# Substitutions in a minibinder against an actinomycete phosphopantetheine-binding protein

The starting design is an 84-residue minibinder that lays two helices against a phosphopantetheine-binding protein from Actinomycetes, or possibly one domain of it.

Target: MTQPDNVDLSDAVQPYIAPRTEVEHLIADVWAEALGRDRIGVHDDFFDLGGQSLQVTRVINRIQLLTGLEVDLRAFFEAPTVAGLADHVLEQFAALPESEKNRAEA

Starting design: DKEIERRLKFLKDLFKFLQQVIKELEKELERRKKEKEKKDDDDEDEEYITYKLKKNKNNFESNQDWLREMIAELERERERRRQQ

The binder's first helix covers the target's Phe47, Ser53, Val56 and Thr57. Its second follows the target from Ile60 into the loop carrying Gly68 and Glu70, and both helices reach the target's Leu73 and Phe77.

All structures and binding changes here come from computation, and none has been measured. Each trial modifies the current lead, initially the starting design, and substituted residues always belong to the binder.

## Trial 1: tryptophan in place of Leu14, leucine in place of Phe17

Leu14 sits among the target's Ser53, Val56, Leu73 and Phe77, while Phe17 rests on its Ser53, Leu54 and Thr57. The binder with both substitutions is predicted to underperform the current lead badly, with no reliable docking. Tryptophan may be too bulky for this site, though either change could be responsible.

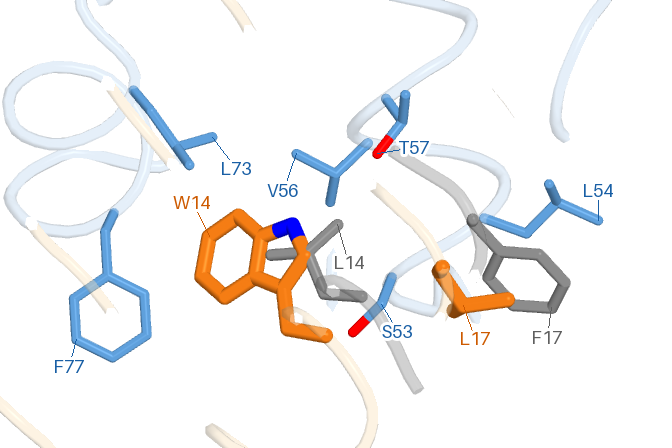
Tryptophan in place of Leu14 and leucine in place of Phe17, with old side chains gray, new ones orange and target residues, including Ser53, Thr57 and Leu73, blue. The close-ups each come from a single predicted structure, whose polar contacts are dashed; the text goes by what most predictions agree on, which may be fewer bonds.

## Trial 2: tyrosine in place of Phe10, valine in place of Leu14

Phe10 lies against the target's Phe47, Gln52, Ser53 and Phe77, sharing the last two with Leu14. With this pair applied, predicted binding falls sharply and the binder's placement becomes uncertain. Tyrosine may push a hydroxyl into nonpolar surroundings, or the shorter valine may leave a gap.

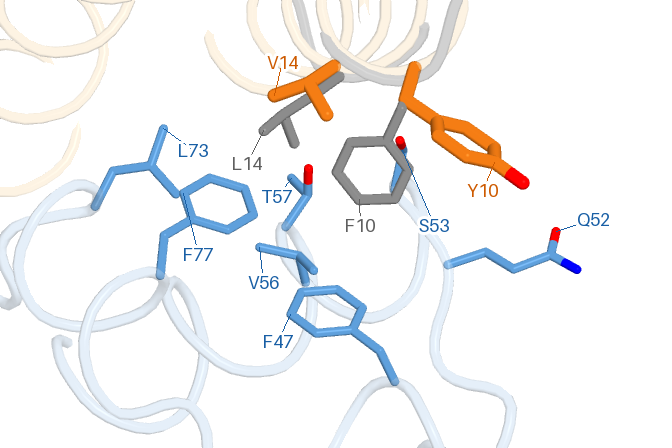
Tyrosine in place of Phe10 and valine in place of Leu14, overlaid on the earlier pose near target Phe47, Val56 and Phe77.

## Trial 3: arginine in place of Lys55

Lys55 hydrogen-bonds to the backbone of the target's Gly68. The computed call for arginine is a large loss, without a dependable pose. The charge is preserved, so the broader guanidinium group may fit this loop poorly, but the contacts do not explain so steep a drop.

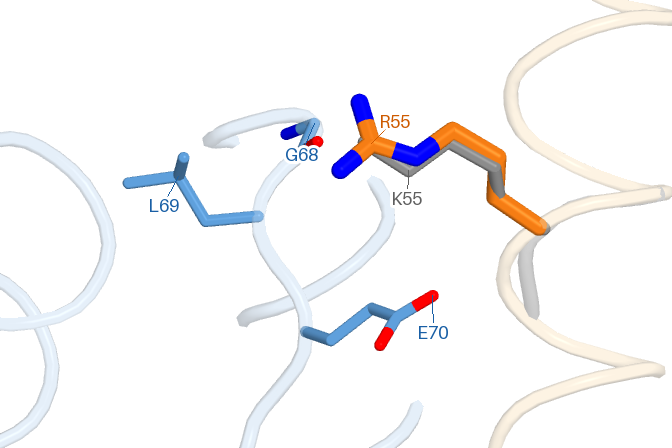
Arginine in place of Lys55, overlaid on the earlier pose near target Gly68 and Glu70.

## Trial 4: histidine in place of Phe10

Phe10 touches two target aromatics, Phe47 and Phe77. Swap in histidine and the modelled binder ends up much weaker, with no trustworthy position. A smaller, more polar ring probably covers this hydrophobic patch less well.

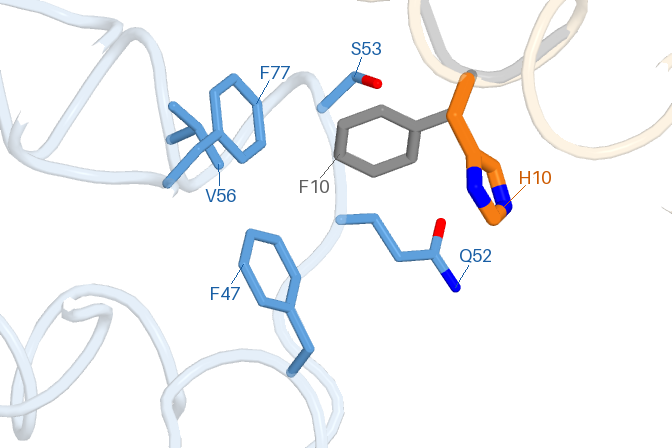
Histidine in place of Phe10, overlaid on the earlier pose near target Phe47 and Phe77.

## Trial 5: leucine in place of Lys52, threonine in place of Lys55

These lysines donate hydrogen bonds to the target backbone, Lys52 at Leu65 and Lys55 at Gly68. The variant is predicted to underperform the current lead, and its docking is unresolved. Leucine's side chain cannot donate such a bond and threonine is probably too short, so both anchors may be gone.

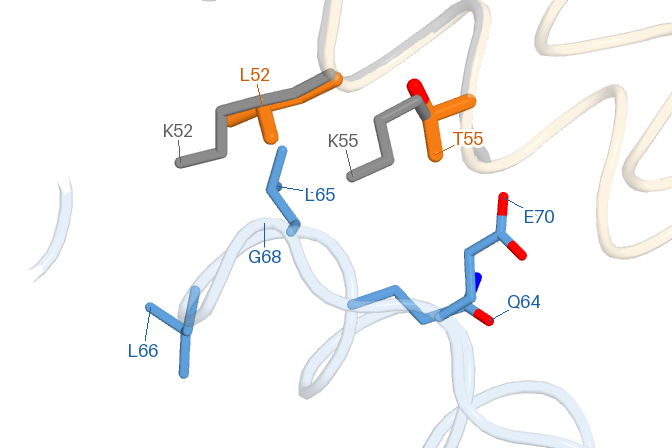
Leucine in place of Lys52 and threonine in place of Lys55, overlaid on the earlier pose near target Leu65 and Gly68.

## Trial 6: leucine in place of Tyr51, valine in place of Asn63

Tyr51 only grazes the target's Glu100, whereas Asn63 lies against its Leu73 and hydrogen-bonds to that residue's backbone. With both replaced, expected binding goes down steeply and no convincing complex emerges. Losing the asparagine amide is a plausible cause, though it is not isolated here.

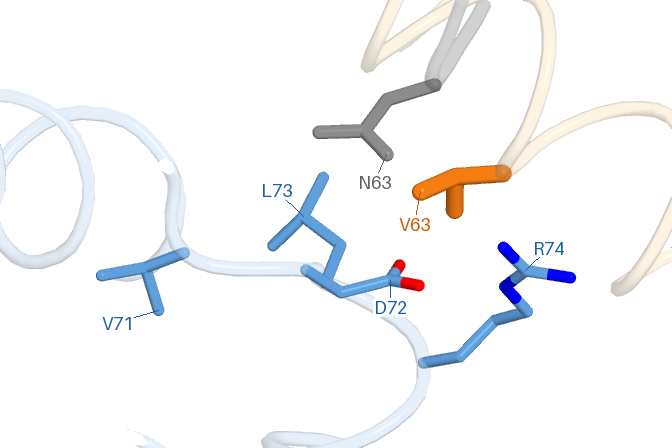
Valine in place of Asn63, near target Val71, Asp72 and Leu73.

## Trial 7: alanine in place of Leu14 and of Asn59

Leu14 fills the space between the target's Val56, Leu73 and Phe77, and Asn59 hydrogen-bonds to its Gln64 and Val71 backbone. The prediction for the two alanines is a heavy loss, with no settled binding mode. A cavity at position 14 could account for it, but the pair leaves each contribution unknown.

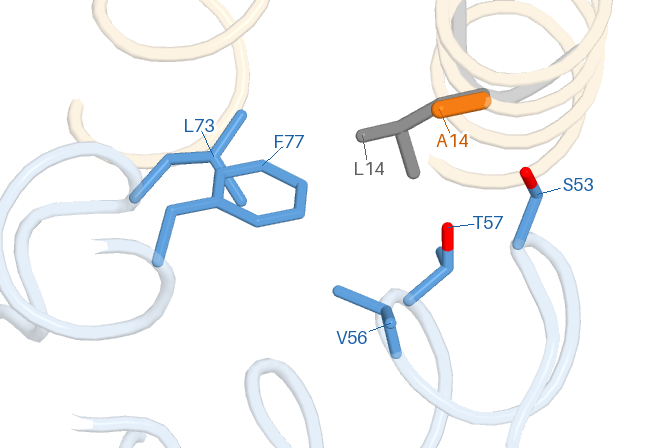
Alanine in place of Leu14, overlaid on the earlier pose near target Val56, Leu73 and Phe77.

## Trial 8: aspartate in place of Asn63, phenylalanine in place of Trp66

Asn63 bonds to the target's Leu73 backbone, and Trp66 spreads over its Leu73, Arg74 and Phe77. Swap in both and the binder is predicted to be far weaker, its orientation unclear. Aspartate would bring negative charge toward the target's Asp72, while phenylalanine offers less surface; either could hurt.

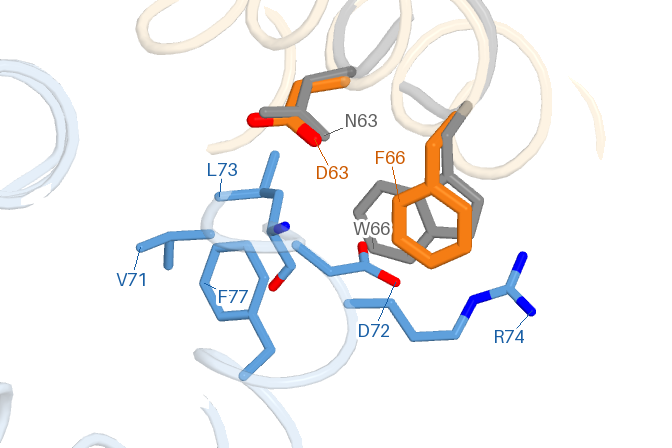
Aspartate in place of Asn63 and phenylalanine in place of Trp66, overlaid on the earlier pose near target Asp72, Leu73 and Phe77.

## Trial 9: phenylalanine in place of Leu25, tyrosine in place of Phe60

Leu25 makes no consistent target contact, while Phe60 leans on the target's Ile60 and Asn61. The modelled variant falls far behind the current lead and cannot be placed reliably. The added hydroxyl may be hard to accommodate, or the ring at position 25 may disturb the binder's own packing.

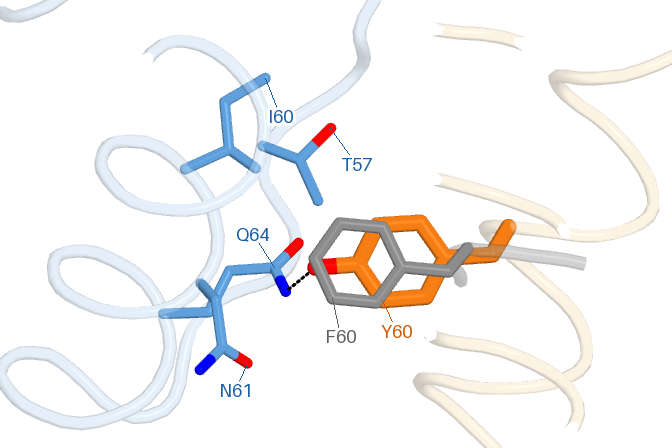
Tyrosine in place of Phe60, near target Ile60 and Asn61.

## Trial 10: leucine in place of Phe10, arginine in place of Lys55

Phe10 covers the target's Phe47 and Phe77, and Lys55 reaches its Gly68 backbone. With these changes, computed binding drops a long way and the pose is again doubtful. Arginine alone already gives a large loss, so this says little about leucine.

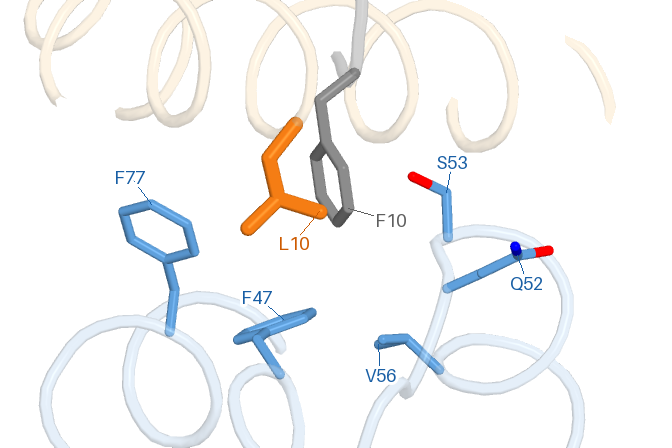
Leucine in place of Phe10, near target Phe47, Ser53 and Phe77.

## Trial 11: aspartate in place of Phe17

Phe17 rests on the target's Ser53, Leu54 and Thr57. The predicted call for aspartate is a gain, and this variant becomes the current lead.

Asp17 hydrogen-bonds to the target's Ser53 and Leu54 backbone. These residues begin a helix, where exposed backbone NH groups tend to welcome a carboxylate, which likely explains the gain. Elsewhere, binder Asn63 adds a backbone bond to target Val71 and contact with Asp72. Binder Phe10 loses its backbone bond to target Ser53, and binder Leu67 leaves target Leu73.

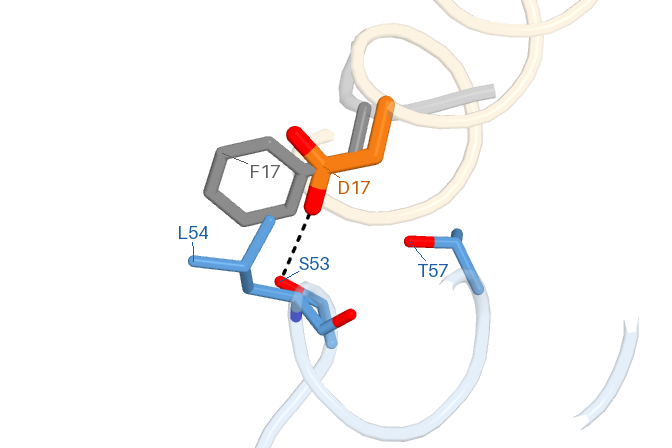
Aspartate in place of Phe17, near target Ser53, Leu54 and Thr57.

## Trial 12: isoleucine in place of Val21, phenylalanine in place of Lys52

In the current lead, Val21 brushes the target's Thr57 and Asn61, and Lys52 skims its Leu65, Leu66 and Gly68. Swap in the pair and the binder comes out weaker in the prediction.

Ile21 now presses on target Thr57, and Phe52 on target Leu65 and Gly68. However, three hydrogen bonds disappear: binder Asp17 to target Leu54, binder Lys55 to target Gly68, and binder Asn56 to target Asn61. The extra bulk may nudge the helices away from these partners.

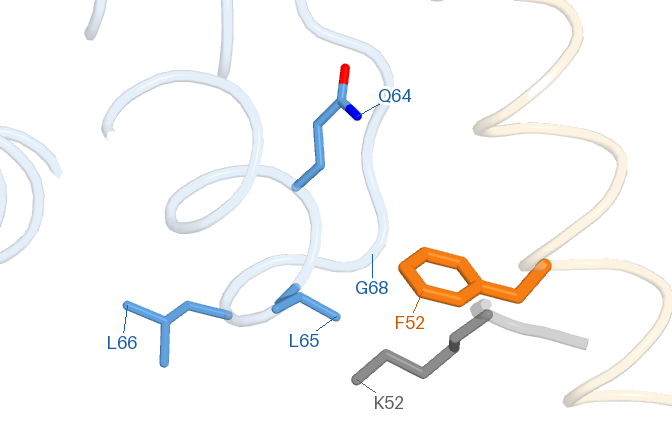
Phenylalanine in place of Lys52, near target Leu65 and Gly68.

## Trial 13: aspartate in place of Asn63

Asn63 now bonds to the target backbone at both Val71 and Leu73, and touches Asp72. The binder with aspartate is expected to underperform the current lead.

Asp63 keeps the bond to target Leu73 but loses the one to Val71 and sits close to the like-charged Asp72. Binder Asn56 also loses its bonds to target Asn61 and Gln64, although binder Leu67 regains contact. Repulsion and the missing amide donor are the likely costs.

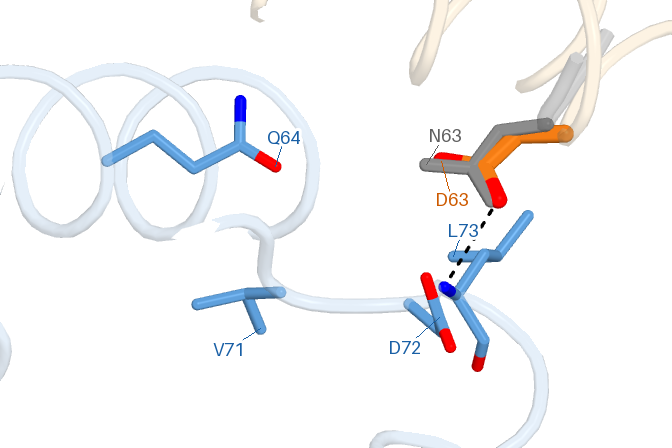
Aspartate in place of Asn63, near target Val71, Asp72 and Leu73.

## Trial 14: histidine in place of Leu14

Leu14 still nestles against the target's Ser53, Val56, Leu73 and Phe77. With histidine there, predicted binding goes down sharply and no credible pose remains. A polar ring probably suits this greasy site poorly. Together with the tryptophan, valine and alanine variants, this suggests that both size and hydrophobicity matter.

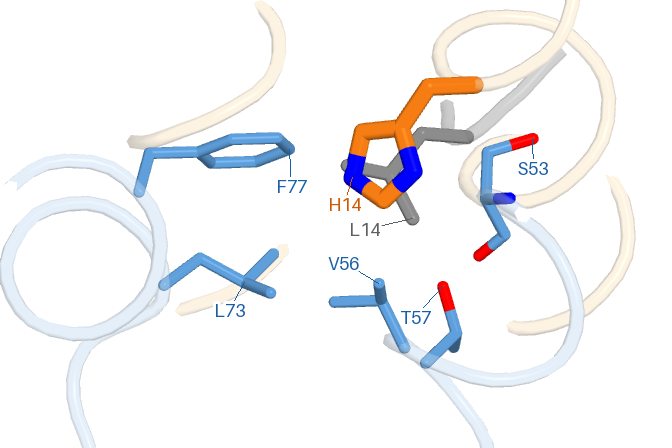
Histidine in place of Leu14, near target Val56, Leu73 and Phe77.

## Trial 15: alanine in place of Asn59

Asn59 hydrogen-bonds to the target's Gln64 and Val71 backbone and touches its Glu70. The computed call for alanine is a gain, so it joins Asp17 in the current lead.

Ala59 retains only the contact with target Glu70, so contacts alone do not explain the improvement. Alanine's stronger helix preference may outweigh the lost bonds. The result also points to position 14 as the problem in trial 7, although that design lacked Asp17.

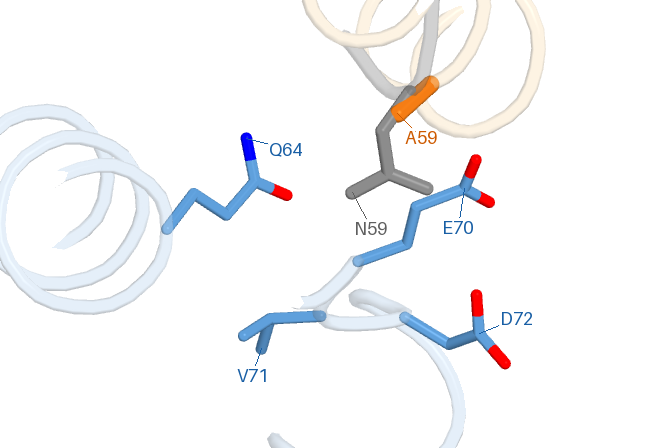
Alanine in place of Asn59, near target Gln64, Glu70 and Val71.

## Trial 16: threonine in place of Leu53, alanine in place of Asn56

The binder's Leu53 has no regular target partner, and its Asn56 hydrogen-bonds to target Gln64. Swap in both and the binder is predicted to be much stronger; both substitutions enter the current lead.

Thr53 just reaches target Leu65, and Ala56 bonds to target Gln64 through its backbone. Binder Val21 settles against target Asn61, and binder Lys52 against target Gly68. Smaller side chains may let the helices sit closer, but neither substitution can be credited alone.

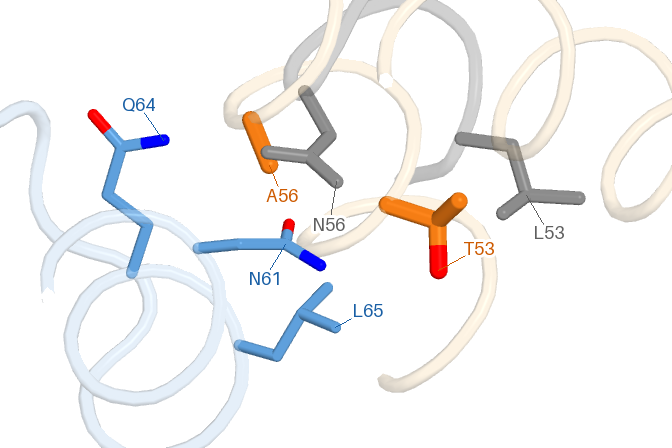
Threonine in place of Leu53 and alanine in place of Asn56, near target Asn61, Gln64 and Leu65.

## Trial 17: isoleucine in place of Leu18, tryptophan in place of Tyr51

Leu18 contacts the target's Thr57, and Tyr51 now hydrogen-bonds to its Glu100. The variant roughly matches the current lead in predicted binding and is not carried forward.

Ile18 only brushes target Thr57 and Leu73, while Trp51 lies on target Glu100 and Arg103 without the hydrogen bond. Binder Tyr48 and Ala56 pick up target Ala106 and Leu65, respectively. The added packing may simply offset what is lost.

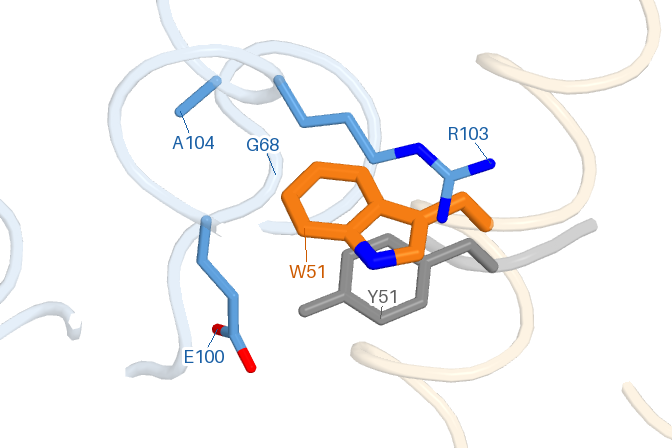
Tryptophan in place of Tyr51, near target Glu100 and Arg103.

## Trial 18: tryptophan in place of Tyr51, alanine in place of Lys52

Tyr51 bonds to the target's Glu100, while Lys52 bonds to its Leu65 backbone and touches Gly68. With both replaced, modelled binding goes down.

Trp51 contacts target Gly68, Glu100 and Arg103, and Ala52 touches target Leu65, but neither keeps its predecessor's hydrogen bond. Binder Lys55 also loses its bond to target Gly68, though binder Tyr48 gains one to the target's Leu66 backbone. Since tryptophan appears in the neutral trial 17, removing the lysine is the likelier cause.

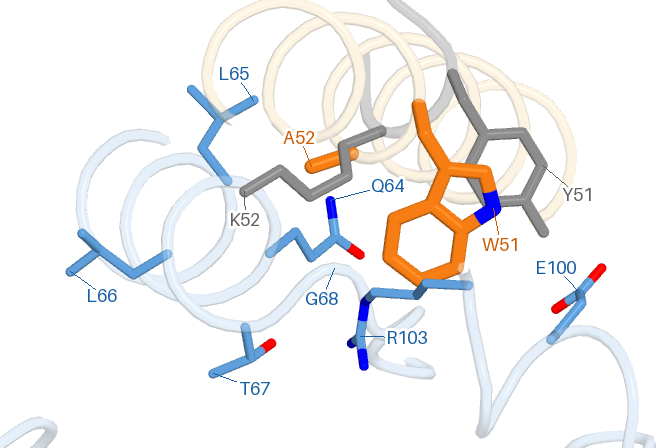
Tryptophan in place of Tyr51 and alanine in place of Lys52, near target Leu65, Gly68 and Glu100.

## The final design

The best design comes from trial 16, with aspartate in place of Phe17, threonine in place of Leu53, and alanine in place of both Asn56 and Asn59. It is predicted to bind far better than the start, with a confidently modelled interface.

Final design: DKEIERRLKFLKDLFKDLQQVIKELEKELERRKKEKEKKDDDDEDEEYITYKTKKAKNAFESNQDWLREMIAELERERERRRQQ

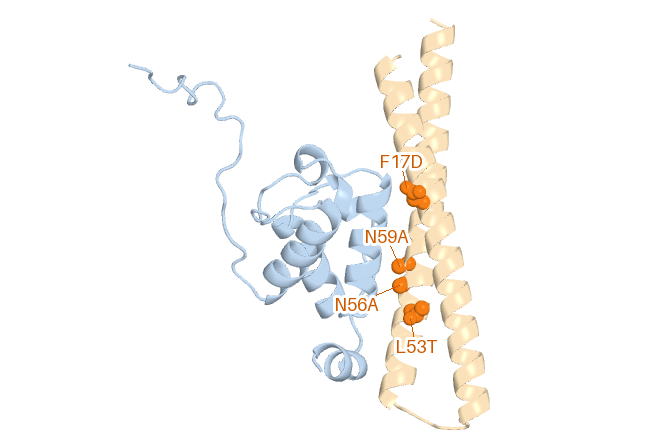
The final complex, with the target pale blue, the binder pale orange and side chains that differ from the start as orange spheres.

## What the target wants from a binder

The predictions favor hydrophobic cover for the target's Phe47, Val56, Leu73 and Phe77, supplied by binder Phe10, Leu14 and Trp66, with binder Phe60 against target Ile60. Histidine at position 10 or 14 is disfavored, and the other replacements at these four positions lose too, though only in pairs.

Around that core, they favor well-placed polar groups. Binder Asp17 meets the helix start at target Ser53 and Leu54, and the neutral amide of binder Asn63 pairs with the target's Val71 and Leu73 backbone. Binder Lys52 and Lys55 hold the target backbone at Leu65 and Gly68, with Lys55 also forming a salt bridge to target Glu100. Binder position 51 appears to accept tyrosine or tryptophan.

Facing the target's Gln64, Leu65 and Glu70, the predictions favor small residues: alanine at binder position 59, and alanine at 56 together with threonine at 53. They argue against arginine at 55, negative charge at 63, and hydrophobic replacements for Lys52 that add packing while nearby hydrogen bonds are lost.